Q: The target is L-carnitine dehydrogenase from Alphaproteobacteria: MNDALFQSAFRVLPDWVDYNGHMGDFAYGIAFSRSVTALMEEIGLGEAYRAENQATLYTLEMRIGYQRECHEGDAFTVATRVLAVDAKRMHLYQEMLDESGERLAWCEQVLLHVARKSGKPKAAPFPPVAAAHLQEMEMAQRDIPYPDWLNRRTGLG

The starting binder is a nanobody: EVQLVESGGGVVQPGGSLRLSCAASGFDISEYNMYWYRQAAGIERELIASIDISGRTIYVKSVKGRFTISRDNSENTMYLQMNSLRAEDTGLYYCATLMRKRGRKPAEMHWGQGTLVTVSS

Where do they meet?

A: The nanobody's three CDR loops and part of its framework cover a mostly helical stretch of the target, from Pro128 to Asp143. Numbering is sequential along each chain, not by an antibody scheme. All structures and outcomes here are computed predictions, untested by experiment.

Q: Is the binder's Leu98Phe variant worse at binding than the start?

A: Yes, it is predicted to be far worse. Leu98 in CDR3 rests against target Val129 and His133, whereas the variant has no reliable placement. The ring may be too bulky there.

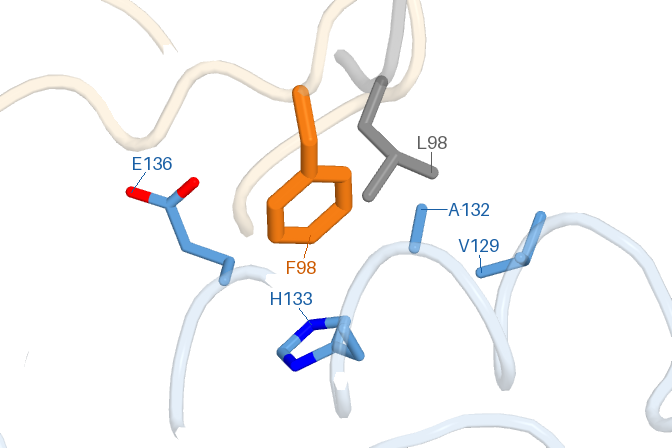
Leu98Phe near target Val129, Ala132 and His133, with the old side chain gray, the new one orange and target residues blue. Each close-up shows one of several predicted models, with close polar atoms joined by dashes; some don't hold up in repeat predictions, and the text doesn't count them.

Q: Do Tyr35Arg and Leu98His together make the binder stickier?

A: No, far less sticky in the prediction. Tyr35 in CDR1 touches target Ala132 and hydrogen-bonds to Glu136. With it and Leu98 replaced, no convincing complex emerges, and neither change can be blamed alone.

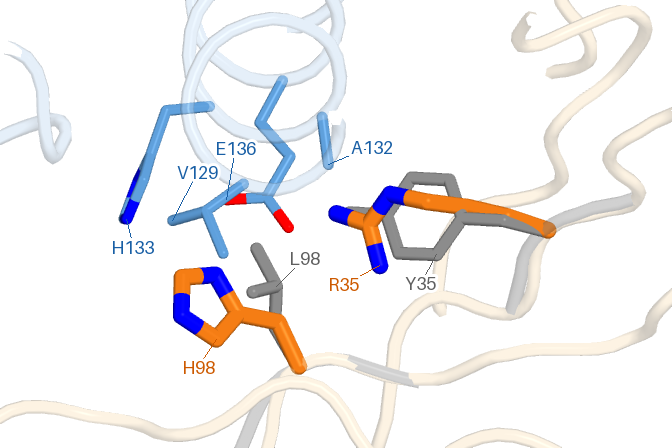
Tyr35Arg and Leu98His laid onto the earlier pose, near target Val129, Ala132, His133 and Glu136.

Q: Does Ala107Lys weaken binding?

A: No, it greatly strengthens predicted binding and becomes the running best. Ala107 in CDR3 only grazes the target. Lysine lies against target His133 and forms a salt bridge with Glu136, so its reach and positive charge probably both help.

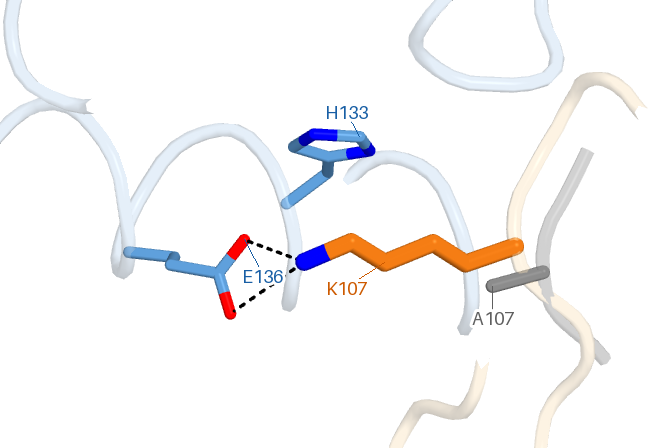
Ala107Lys beside target His133 and Glu136.

Q: Consider Pro106Asn. Does it raise, lower or preserve binding?

A: It sharply lowers predicted binding. Pro106 in CDR3 nestles against target Ile43, Gly44 and Val129, while asparagine merely brushes Glu41. Proline's rigid ring may also hold the loop in shape.

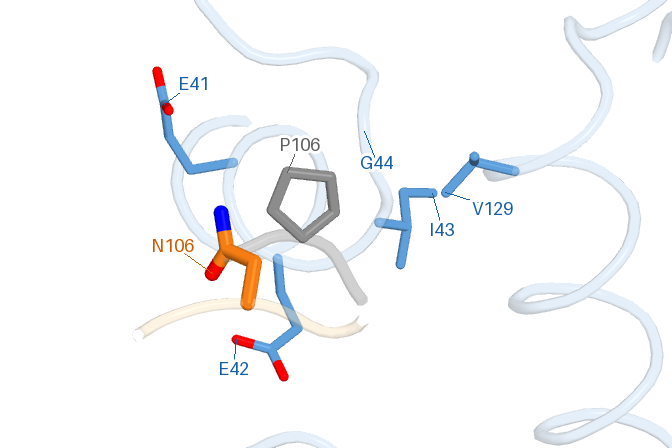
Pro106Asn near target Glu41, Ile43, Gly44 and Val129.

Q: What is the expected outcome of Tyr35Trp?

A: Probably unchanged binding, so tyrosine stays. Tryptophan keeps the contact with target Ala132, adds one with Glu136 and hydrogen-bonds to Gln135. Binder Met109 loses its contact with target Pro128, which may offset those gains.

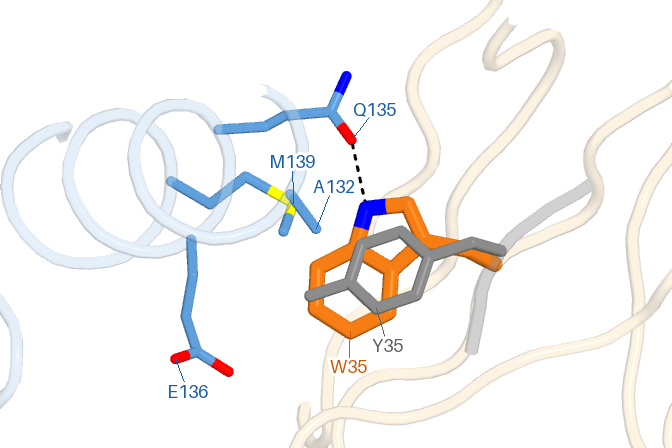
Tyr35Trp near target Ala132, Gln135 and Glu136.

Q: Evaluate the effect of Tyr35Arg with Arg100Leu on affinity.

A: Computed affinity decreases steeply. Tyr35 touches target Ala132, and Arg100 in CDR3 forms a salt bridge with target Glu42. Replacing both leaves the binder's position uncertain. Both variants containing Arg35 fare badly, but neither isolates it.

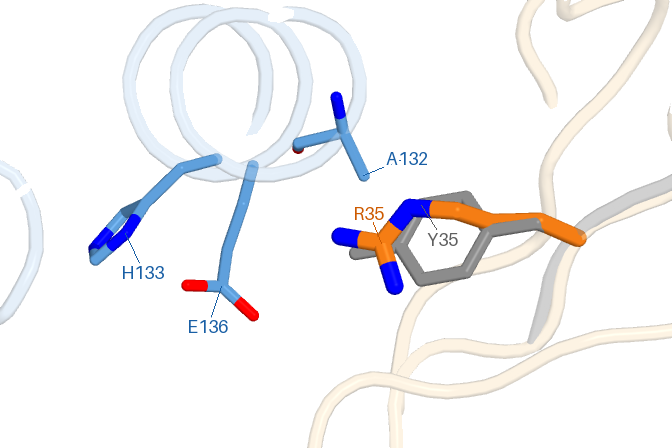
Tyr35Arg laid onto the earlier pose, near target Ala132, His133 and Glu136.

Q: Is the Lys105Met variant worse at binding than the running best?

A: Yes, it is predicted to be worse. Lys105 in CDR3 lies along target Glu42, which methionine hardly reaches, and binder Pro106 parts from target Ile43. A positive side chain plausibly suits this acidic patch better.

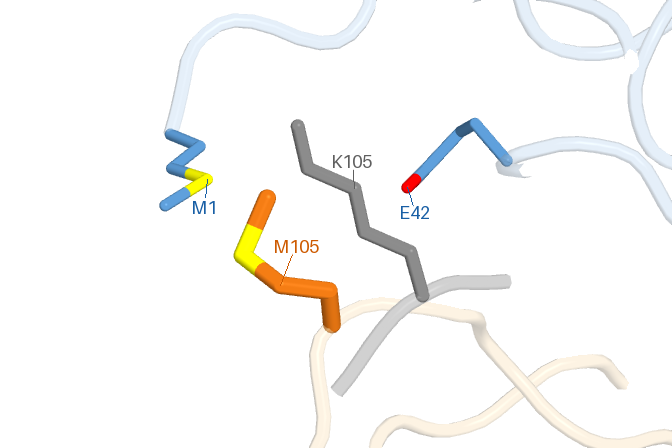
Lys105Met near target Met1 and Glu42, with the old binder laid onto the new pose.

Q: Does Lys107Pro make the binder stickier?

A: No, it is modelled as much less sticky, with no dependable bound arrangement. Proline cannot reproduce lysine's salt bridge to target Glu136, and it may also distort the loop.

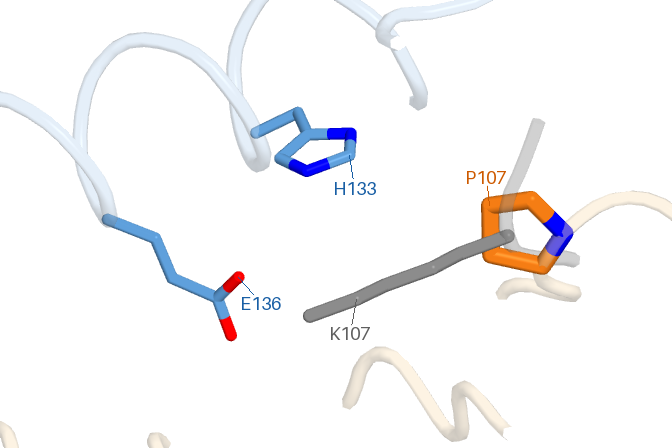
Lys107Pro beside target His133 and Glu136.

Q: Does Ile53Thr weaken binding?

A: No, it strengthens predicted binding and joins Lys107 in the running best. Neither residue at this CDR2 position touches the target consistently, so the contacts do not explain the gain.

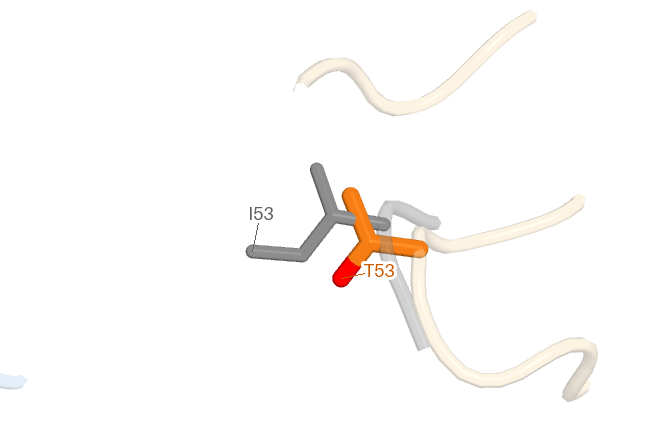
Ile53Thr, with no target residue close enough to be drawn.

Q: Consider Tyr35His. Does it raise, lower or preserve binding?

A: It raises predicted binding and is carried forward. In the running best, tyrosine contacts only target Ala132. Histidine keeps that contact while also touching and hydrogen-bonding to Glu136. The smaller polar ring seems better placed to meet that carboxylate.

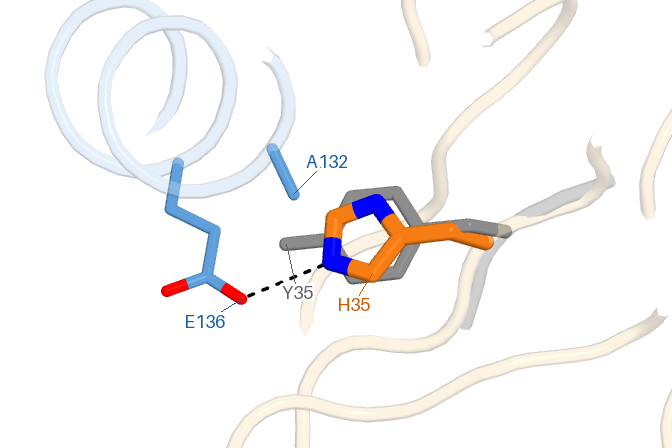
Tyr35His beside target Ala132 and Glu136.

Q: What is the expected outcome of Ser50Phe?

A: Probably much diminished binding. Ser50 in CDR2 touches target Gln135 and Met139, hydrogen-bonding to the former. Phenylalanine instead meets Glu136 and Met139, while binder framework residues Tyr37 and Leu47 lose hold of target Pro128 and Ala131, respectively. The ring may wedge the surfaces apart.

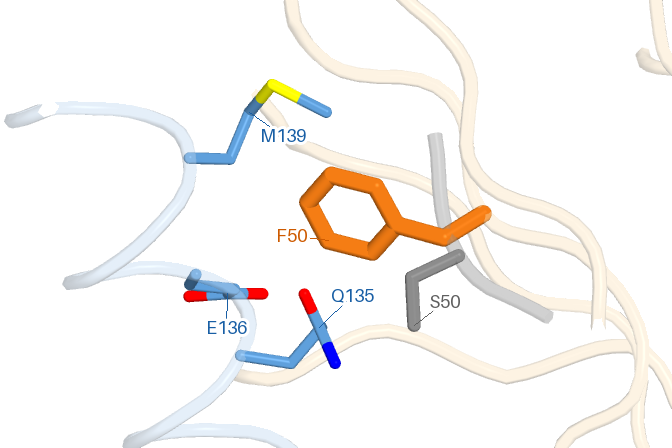
Ser50Phe near target Gln135, Glu136 and Met139.

Q: Evaluate the effect of Arg56Pro on affinity.

A: Predicted affinity decreases greatly. Arg56 in CDR2 rests on target Met139 and hydrogen-bonds to its backbone, whereas proline makes only glancing contact. Hydrogen bonds from binder Ser50 and Thr57 to the target also disappear, suggesting a disturbed loop.

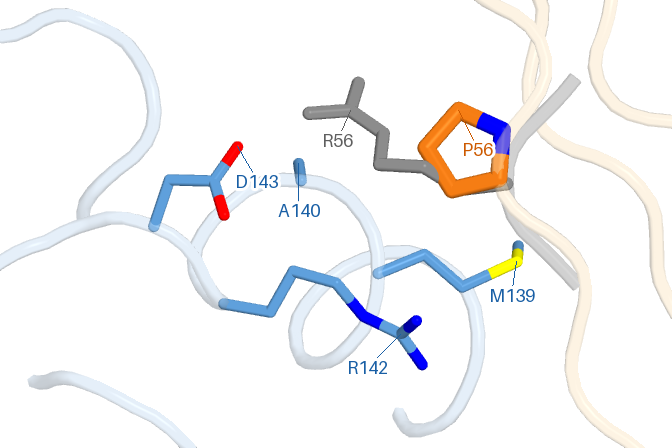
Arg56Pro near target Met139, Arg142 and Asp143.

Q: Is the Ser50Leu variant worse at binding than the running best?

A: Yes, it is computed to be worse. Leucine still touches target Gln135 and Met139, without serine's hydrogen bond. Binder His35 and Leu47 both lose packing against the helix, which again suggests crowding.

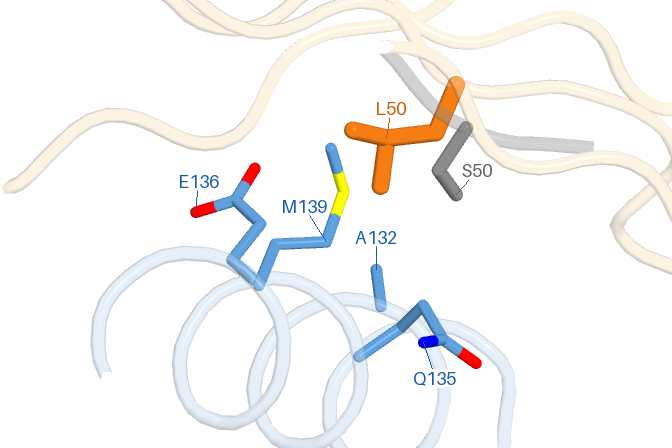
Ser50Leu near target Ala132, Gln135 and Met139.

Q: Does Met109Leu make the binder stickier?

A: No, it is predicted to be about equally sticky, so methionine stays. Either CDR3 side chain covers target Pro128 and Val129, a hydrophobic patch that apparently accepts both shapes.

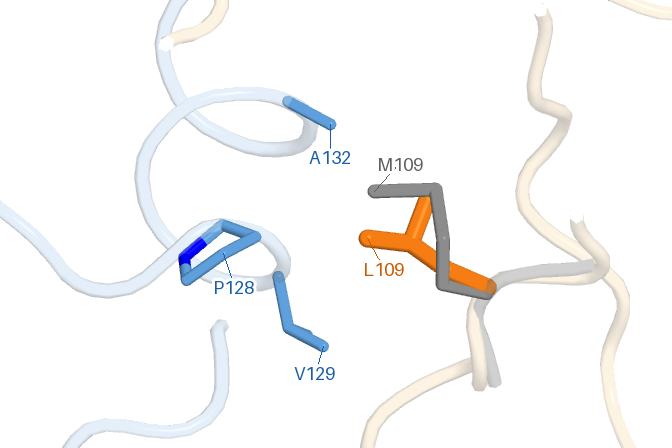
Met109Leu beside target Pro128 and Val129.

Q: Does His35Asn weaken binding?

A: Yes, in the prediction it does. Asparagine only skims target Ala132 and lacks histidine's hydrogen bond to Glu136. Binder Asn33 loses its own bond to that glutamate too. Polarity without enough reach seems insufficient here.

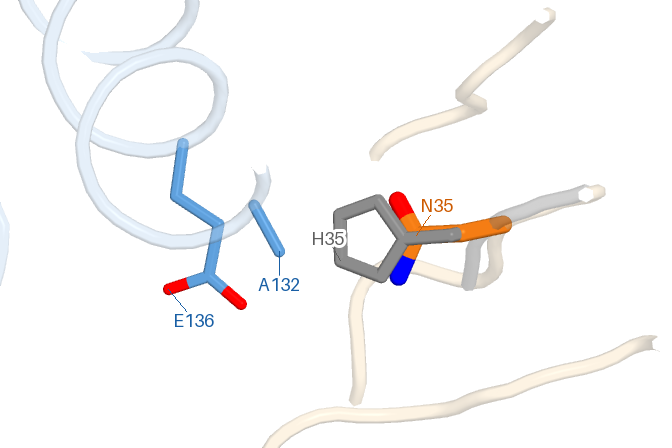
His35Asn beside target Ala132 and Glu136.

Q: Consider Asp52Asn with Lys107Pro. Do they raise, lower or preserve binding?

A: They lower predicted binding. Position 52 in CDR2 touches target Met139 either way. Pro107 retains contact with target His133 but gives up the salt bridge to Glu136. That loss is the likelier cause, since Lys107Pro alone fares badly in an earlier design.

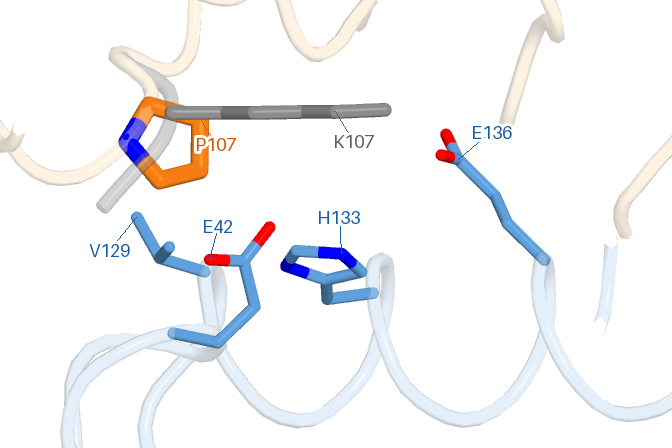
Lys107Pro in the paired variant, near target Val129, His133 and Glu136.

Q: What is the expected outcome of Ser50His?

A: Probably far weaker binding. Histidine presses against target Gln135, Glu136 and Met139 without replacing serine's hydrogen bond. Binder Asn33 and Thr57 lose hydrogen bonds, and Leu47 leaves target Ala131. Bulk appears unwelcome even when polar.

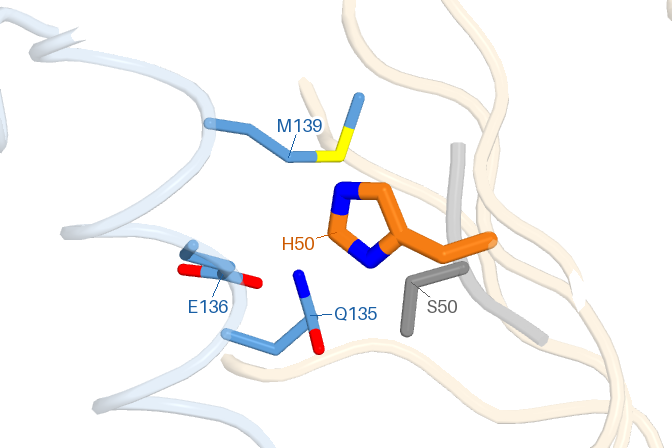
Ser50His near target Gln135, Glu136 and Met139.

Q: Evaluate the effect of Ile29Phe with Ile58Trp on affinity.

A: Predicted affinity increases, and both changes are kept. Position 29 in CDR1 makes no lasting target contact with either residue. In CDR2, Trp58 preserves isoleucine's packing against target Gln135 and Met139 and adds a hydrogen bond to Gln135, while binder Ser50 loses its own. Tryptophan's broad ring and NH donor may suit this spot, but the two changes' contributions cannot be separated.

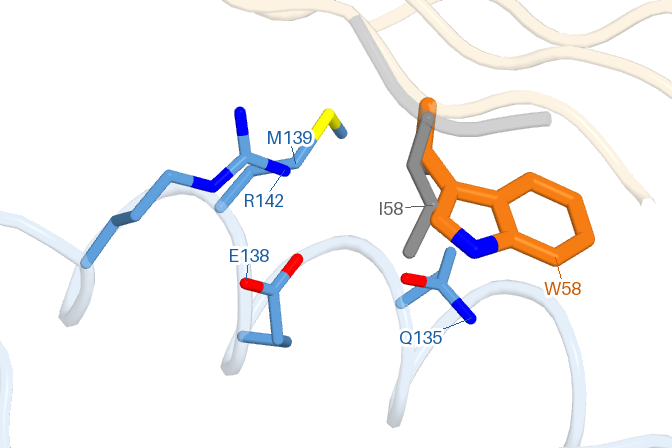
Ile58Trp near target Gln135, Met139 and Arg142.

Q: Which design is best overall?

A: The one carrying Ile29Phe, Tyr35His, Ile53Thr, Ile58Trp and Ala107Lys. It has a confidently modelled interface and is predicted to bind far better than the start: EVQLVESGGGVVQPGGSLRLSCAASGFDFSEYNMHWYRQAAGIERELIASIDTSGRTWYVKSVKGRFTISRDNSENTMYLQMNSLRAEDTGLYYCATLMRKRGRKPKEMHWGQGTLVTVSS

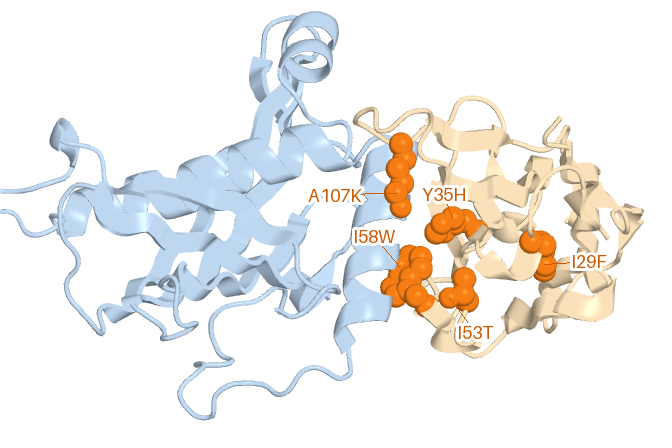
The final complex, with the target pale blue, the binder pale orange and side chains that differ from the start as orange spheres.

Q: What does this target want from a binder?

A: The predictions favor polar partners around target Glu136: a long, positive lysine at binder position 107, a compact hydrogen-bonding ring at 35, and Asn33. They favor hydrophobic cover for target Pro128 through His133, supplied by binder Tyr37, Leu47, Leu98, Trp111 and either methionine or leucine at 109.

Around target Gln135 and Met139, they favor a small serine at binder position 50, arginine at 56 and a packing residue at 58, where tryptophan does well in combination with Phe29. Near target Glu41 through Gly44, the preferred binder keeps positive Arg100 and Lys105 along with rigid Pro106. Away from the contacts, threonine is preferred to isoleucine at 53.

The binder changes to avoid, on these predictions, are extra bulk at 50, phenylalanine at 98, a short amide at 35, proline at 56 or 107, and replacements that give up the contacts at 105 or 106.